Scientist: A phenylalanine, with an arginine right beside it, marks this site on a bacterial CBS domain-containing protein. The target's sequence is: MICPTCGHDNIPGVDECASCLASLSQEGFPTPTTGAHHIIMTDPISALDPPPPVCVSPETSLAGAISELRRHNVGALLVTDADGKLAGIFTERDVLYKVAGQAQDMAAIPVSQVMTPNPTALRADVPIAHALHLMALHGFRHIPIVDEDGRPQGITSFRGMVQFIGTNIVPAAAQ

The starting design is a 65-residue minibinder: DPADELIEFFKFLFKMLAPPNDEVAQHKMERFLEKLEEYKAEGISPKEILELMIDFLEKFFEANQ

Backbone model:
Amino acid sequence: MICPTCGHDNIPGVDECASCLASLSQEGFPTPTTGAHHIIMTDPISALDPPPPVCVSPETSLAGAISELRRHNVGALLVTDADGKLAGIFTERDVLYKVAGQAQDMAAIPVSQVMTPNPTALRADVPIAHALHLMALHGFRHIPIVDEDGRPQGITSFRGMVQFIGTNIVPAAAQ
Amino acid sequence: DPADELIEFFKFLFKMLAPPNDEVAQHKMERFLEKLEEYKAEGISPKEILELMIDFLEKFFEANQ
Repeated sequence: MICPTCGHDNIPGVDECASCLASLSQEGFPTPTTGAHHIIMTDPISALDPPPPVCVSPETSLAGAISELRRHNVGALLVTDADGKLAGIFTERDVLYKVAGQAQDMAAIPVSQVMTPNPTALRADVPIAHALHLMALHGFRHIPIVDEDGRPQGITSFRGMVQFIGTNIVPAAAQ
Repeated sequence: DPADELIEFFKFLFKMLAPPNDEVAQHKMERFLEKLEEYKAEGISPKEILELMIDFLEKFFEANQ
């Protein structure tokens, strides 16, 4: 039985995931009338229609990468290699915690030196619950979405995901 | 009731996101839920409830990373 939250393959009939301890029995969950629970557990990430990512090369300078964050008004960039495959992620948090207040030449330092290399990424067909689990477990604010060849298809954020779910599953009549 | 659906959605997210043995996080959650119920009783819109939920969860993530 595949845990919809973390993707771990559990023995059929267990009531908790062996990996993440999420309930698999559905007992104790809020009322079955909650559309949010259904969407989170069953709908794929593709249902969120994540926006296309802003991508840069590993050689892009920190100054250039920060400019791209501001120009596109996004919280994260994806870094792609020469083959167009996902190599890293660079975020506003990286600017705040790794760049701000450092005595360094931002025009001379490549984003590859500061980025998170080989970030955890998901396929568009996995349940939304899996993305929320990774965000909770690792503190990720953004998760890259890639195809089977490792090429970026999109990027999802915690804010965008919760906002989408909240506005679209607060009973269809409430929108 | 859309506000009730959002509050249940928030409870579900909190169960997924918070360590079960973090007493500070549990206390903050309980206080926030009390405020949401008060605001709901005062007639705050479901849209405003959703924005309050998102703001709380984002601050919670910052505090617990």

How do they meet?

Colleague: The binder's first helix lies against target residues including Ala36, Ile40 and Val162, while its third crosses that pair, the target's Phe158 and Arg159. Every structure and binding outcome here is predicted, and none is measured. Each step mutates the current lead, initially the starting design.

Scientist: What comes of asparagine in place of Glu5, lysine in place of Phe9 and isoleucine in place of Met16?

Colleague: Predicted binding is weaker, with no reliable placement of the binder. All are first-helix positions. Phe9 normally lies among the target's Ala36, Ile40, Val162 and Ile165, a greasy patch that probably suits a charged lysine poorly, though the other mutations may contribute.

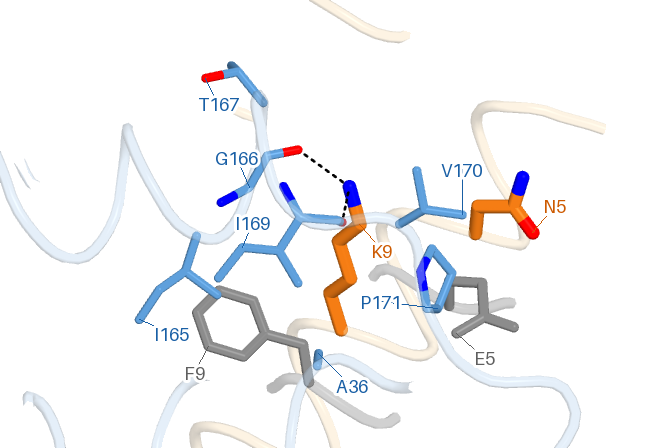
Lysine in place of Phe9 and asparagine in place of Glu5 near target Ala36, Ile165 and Ile169, with old side chains gray, new ones orange and target residues blue. These views use one predicted model apiece and draw its polar contacts as dashes; the discussion ignores those that don't recur across predictions.

Scientist: And phenylalanine in place of Leu6, glutamine in place of Glu8 and histidine in place of Phe9?

Colleague: That is expected to hurt, and the complex becomes uncertain. Leu6 originally touches target Val170, and Glu8 meets target Pro30 and Thr34. Histidine keeps a ring at position 9, but a smaller, more polar one, which may be part of the cost.

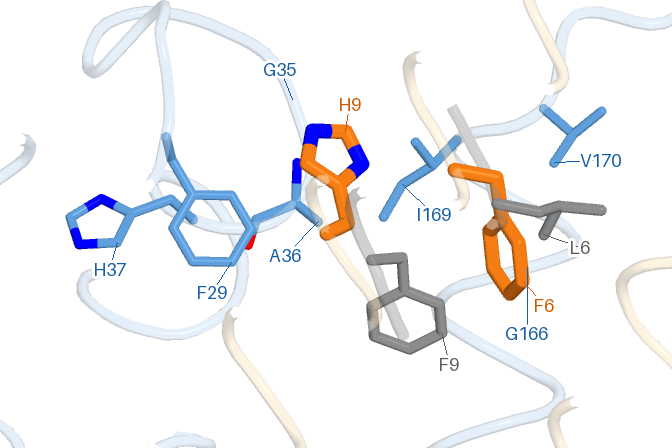
Histidine in place of Phe9 and phenylalanine in place of Leu6, near target Ala36, Gly166 and Val170.

Scientist: What about glutamine in place of Leu6, threonine in place of Glu8 and glutamate in place of Phe9?

Colleague: The combination is predicted to be damaging. No trustworthy arrangement emerges, but turning Leu6 and Phe9 polar plausibly deprives the target's Val162, Ile165 and Val170 of hydrophobic cover.

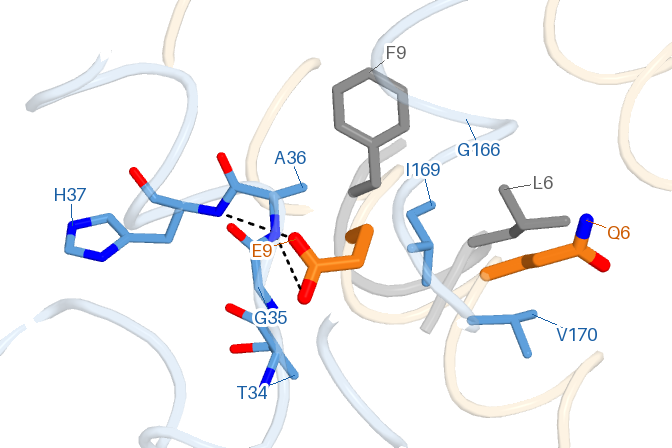
Glutamate in place of Phe9 and glutamine in place of Leu6, near target Ala36, Ile169 and Val170.

Scientist: Suppose it is methionine in place of Glu5, with glutamate in place of Phe9?

Colleague: Again predicted binding weakens, and the binder's position is unresolved. Glu5 has no steady partner in the starting design, so suspicion falls on swapping Phe9's ring for a charge.

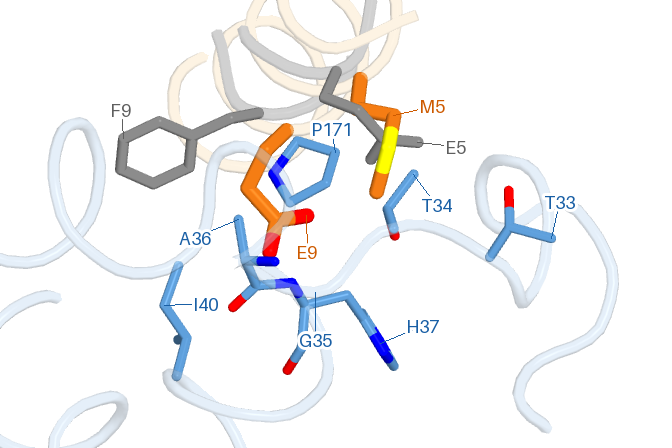
Glutamate in place of Phe9 and methionine in place of Glu5, overlaid on the earlier pose near target Thr33, Ala36 and Ile40.

Scientist: How about aspartate in place of Met16 and histidine in place of Phe61?

Colleague: The pair is expected to hurt, leaving no dependable model of the complex. Met16 ordinarily rests on target Ala129 and Leu132, and Phe61, in the third helix, on target Met135 and Phe158. Both patches are nonpolar, so either polar replacement could be responsible.

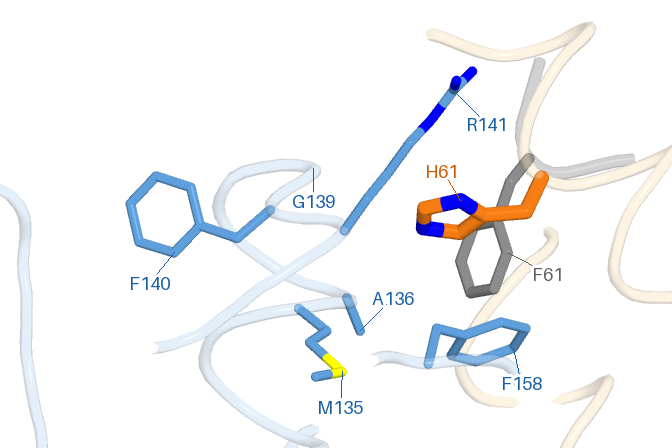
Histidine in place of Phe61, near target Met135, Arg141 and Phe158.

Scientist: And aspartate in place of Met16 with glutamine in place of Ile54?

Colleague: This too is predicted to be damaging, and where the binder sits is unclear. Ile54 normally lies against target Arg159, Val162 and Gln163. Each contacting helix gives up a hydrophobic side chain, and their effects cannot be separated.

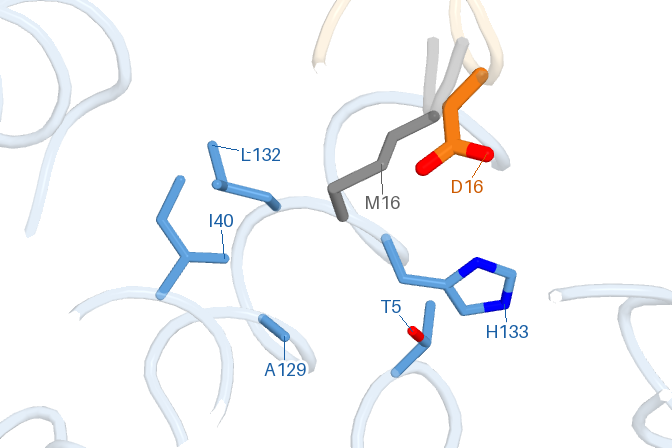
Aspartate in place of Met16, overlaid on the earlier pose near target Ile40, Ala129 and Leu132.

Scientist: What happens with glutamine in place of Glu8 and asparagine in place of Glu62?

Colleague: They are predicted to be tolerated, without a gain, so neither is kept. Position 8 lets go of target Pro30 and Thr34, while Asn62 hydrogen-bonds to target Arg141, which the glutamate only grazes. The binder's Glu51 also loses its salt bridge to target Arg159.

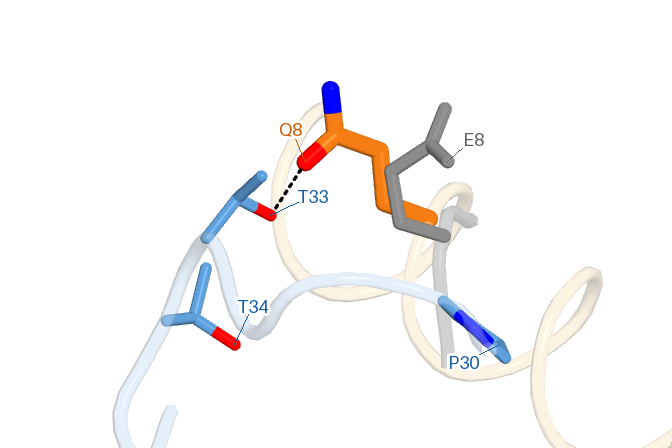
Glutamine in place of Glu8, near target Pro30, Thr33 and Thr34.

Scientist: And aspartate in place of Glu51, plus asparagine in place of Gln65?

Colleague: Predicted binding hardly moves, and the starting design remains the current lead. Both side chains shorten. Position 51 loses its links to target Arg159 and Gln163, and the terminal residue its hydrogen bond to target Arg93, suggesting these contacts are dispensable here.

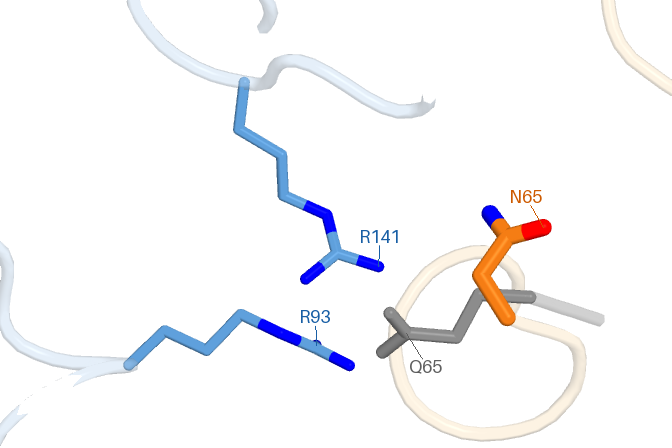
Asparagine in place of Gln65, near target Arg93 and Arg141.

Scientist: What does isoleucine in place of Phe12 do?

Colleague: Predicted binding is far stronger, and this becomes the current lead. The first-helix phenylalanine touches target Phe29, His37, Ile40 and Met41, whereas isoleucine settles against Ala36 and His37. A compact, branched side chain may let the helix seat more comfortably, although the contacts alone don't explain so large a gain.

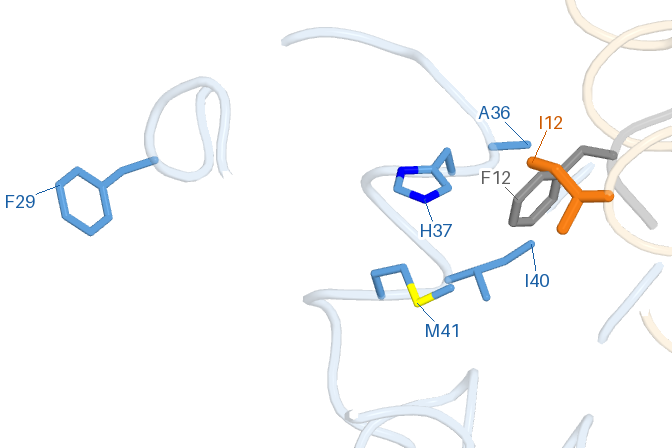
Isoleucine in place of Phe12, near target Phe29, Ala36, His37 and Ile40.

Scientist: Next, serine in place of Asp1 and isoleucine in place of Phe61?

Colleague: This step is predicted to be advantageous, and both mutations carry forward. Ile61 keeps target Phe158 but gives up Met135 and Arg141, while position 1 has no steady contact either way. Elsewhere, binder Met16 gains target Ile40 and Ala129, and Glu51 regains its salt bridge. Less bulk at 61 may permit that adjustment, but neither mutation is tested alone.

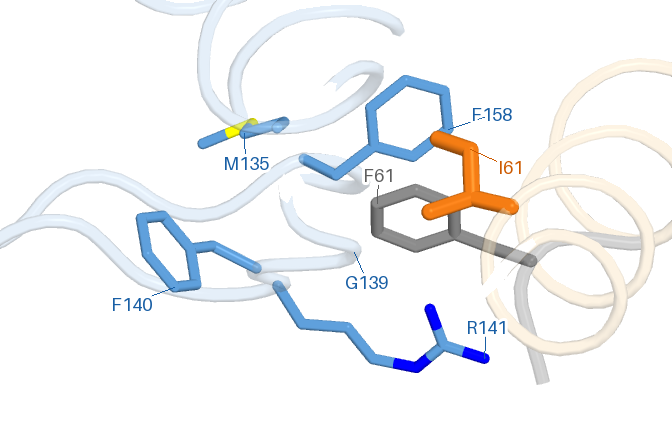
Isoleucine in place of Phe61, near target Met135, Arg141 and Phe158.

Scientist: What of aspartate in place of Glu5, arginine in place of Lys47 and serine in place of Asp55?

Colleague: Together they are expected to hurt. In the current lead, Glu5 hydrogen-bonds to target Thr33 and leans on Ile169, while Asp55 pairs with target Arg159. Their shorter replacements scarcely reach those partners, a likely cost. Arg47 loses only a glancing touch on target Gln175.

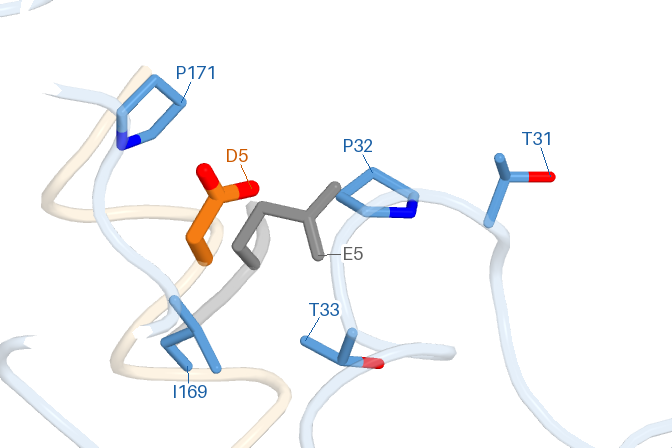
Aspartate in place of Glu5, near target Pro32, Thr33 and Ile169.

Scientist: How does valine in place of Met16 fare?

Colleague: It is predicted to be tolerated, though methionine stays. Valine holds on to target Leu132 while losing Ile40 and Ala129, and binder Leu17 also picks up that leucine. A smaller hydrophobic residue seems sufficient here.

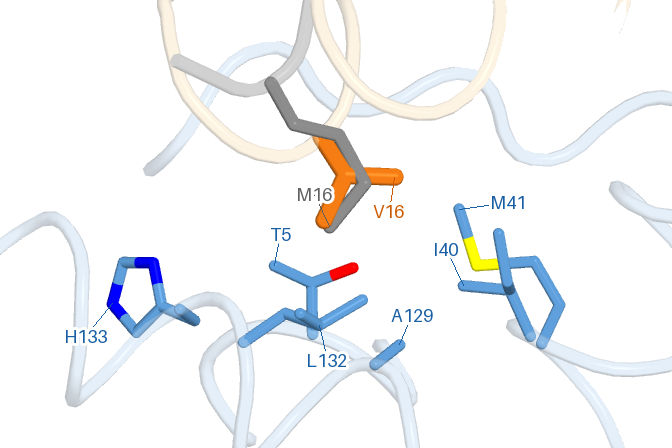
Valine in place of Met16, near target Ile40, Ala129 and Leu132.

Scientist: And alanine in place of Glu5, leucine in place of Ile12 and leucine in place of Ile54?

Colleague: Predicted binding is weaker. Leu12 keeps the same partners and Leu54 adds target Phe158, but Ala5 cannot hydrogen-bond to target Thr33. That loss may matter, as may altered branching, since binder Phe9 and Met16 also shed some packing.

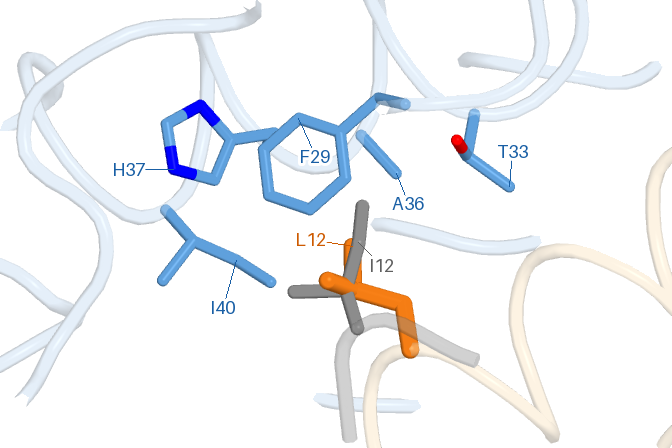
Leucine in place of Ile12, near target Phe29, Ala36 and His37.

Scientist: What about threonine in place of Gln65?

Colleague: No real change in binding is expected, so the current lead stands. Threonine still rests on target Gly139 and adds a hydrogen bond to Arg93, perhaps worth little at a chain end where water competes.

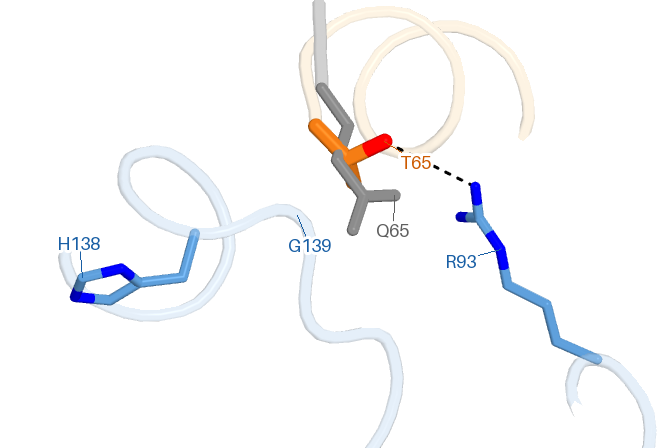
Threonine in place of Gln65, near target Arg93, His138 and Gly139.

Scientist: And arginine in place of Glu62?

Colleague: The charge reversal is predicted to be tolerated, but isn't kept. The salt bridge to target Arg141 disappears, and the new arginine merely brushes target His138 and Gly139. Apparently that bridge is not essential.

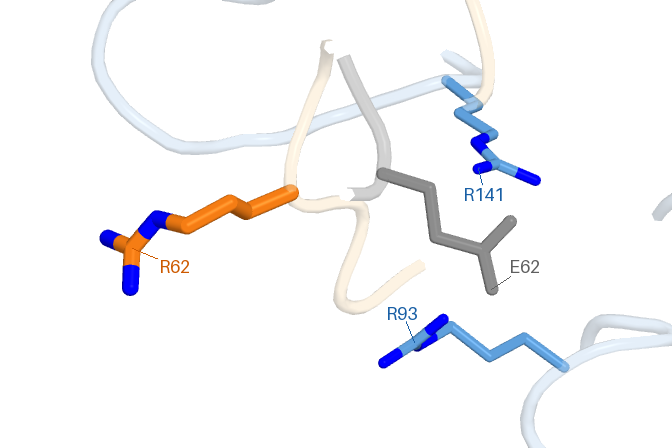
Arginine in place of Glu62, near target Arg93 and Arg141.

Scientist: Then leucine in place of Glu62 with serine in place of Gln65?

Colleague: Predicted binding stays about level, and neither is adopted. Leu62 trades the salt bridge for contact with target Phe158, which binder Ile61 loses, and Ser65 hydrogen-bonds to the backbone of target Gly139. The gains and losses may cancel.

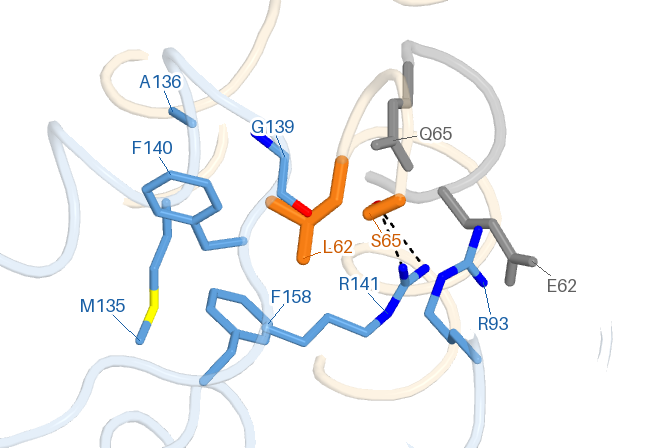
Serine in place of Gln65 and leucine in place of Glu62 near target Gly139, Arg141 and Phe158, with the old binder overlaid on the new pose.

Scientist: What follows from threonine in place of Glu51, tyrosine in place of Asp55 and glycine in place of Glu58?

Colleague: That is predicted to be severely damaging. These acids sit on successive turns of the third helix, each pairing with target Arg159, and all those bridges vanish. Stripping the arginine of its countercharges is the likely cause, and glycine may also loosen the helix.

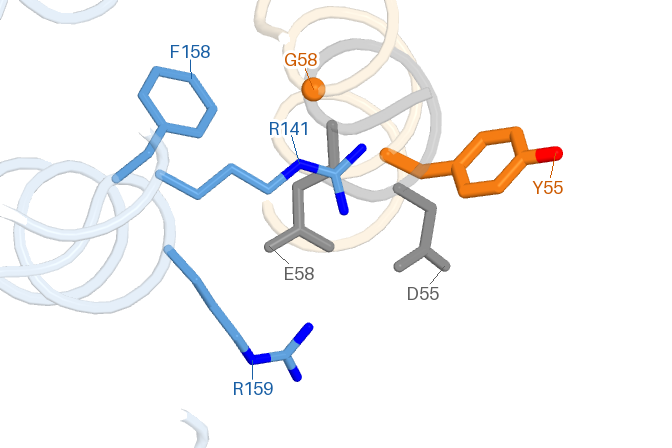
Glycine in place of Glu58 and tyrosine in place of Asp55, near target Arg141, Phe158 and Arg159.

Scientist: And valine in place of Leu50 with glutamine in place of Glu58?

Colleague: Predicted binding is far weaker. Val50 keeps target Gly166 and adds Val162 and Gln163. Gln58 still lies on target Phe158 but, being neutral, forms no salt bridge with Arg159. Alongside the previous step, this points to the charge at 58, though valine could share the blame.

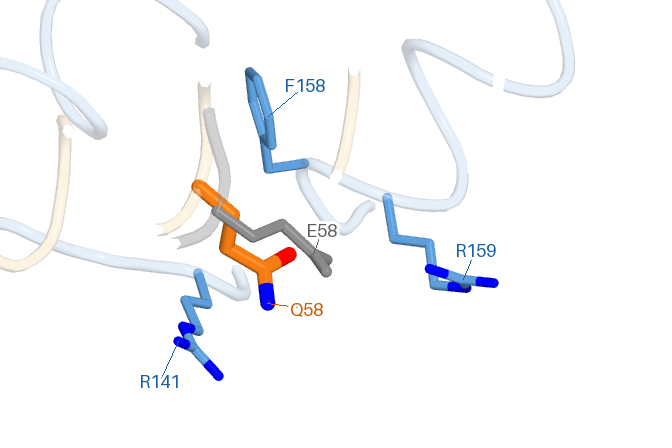
Glutamine in place of Glu58, near target Arg141, Phe158 and Arg159.

Scientist: How about glutamine in place of Glu8, lysine in place of Asn21 and aspartate in place of Glu62?

Colleague: They are expected to help, and all join the current lead. Asp62 bridges to both Arg93 and Arg141 of the target, where glutamate pairs only with Arg141. Position 8 shifts from target Pro30 to Thr33, and loop position 21 stays without a steady partner. The added charge pairing is a plausible cause, but it isn't isolated.

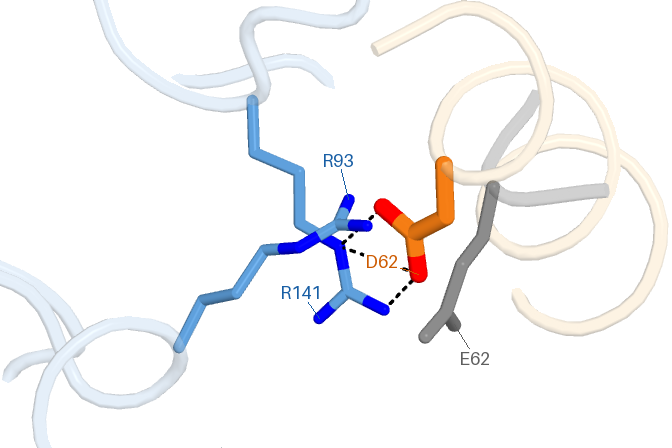
Aspartate in place of Glu62, near target Arg93 and Arg141.

Scientist: Which design comes out best overall?

Colleague: The one carrying Ser1, Gln8, Ile12, Lys21, Ile61 and Asp62, with a confidently modelled interface and far stronger predicted binding than the start: SPADELIQFFKILFKMLAPPKDEVAQHKMERFLEKLEEYKAEGISPKEILELMIDFLEKFIDANQ

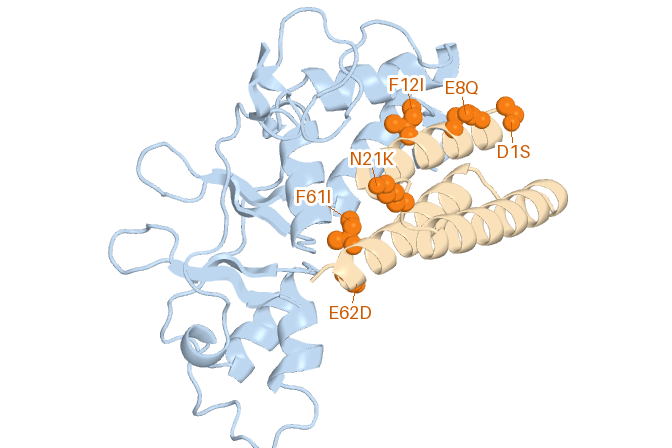
The whole final complex, with the target pale blue, the binder pale orange and side chains that differ from the start as orange spheres.

Scientist: So what does this target want from a binder?

Colleague: The predictions favor a hydrophobic face on the first helix: Phe9 against target Ala36, Val162 and Ile165, a nonpolar residue such as methionine or valine at 16, and isoleucine rather than phenylalanine at 12, the clearest single gain. Glutamate at 5 also seems worth keeping.

On the third helix, they favor Leu50 and Ile54 along the target helix bearing Val162 and Gly166, with Leu57 and Ile61 on target Phe158. Acids should face the target's arginines, especially Glu58, supported by Asp55, at Arg159. Aspartate at 62 suits target Arg93 and Arg141, though binder positions 62 and 65 accept varied side chains.

The things to avoid, judging from combined mutations, are polar or charged residues at binder positions 9 and 16, and loss of the negative charge at 58.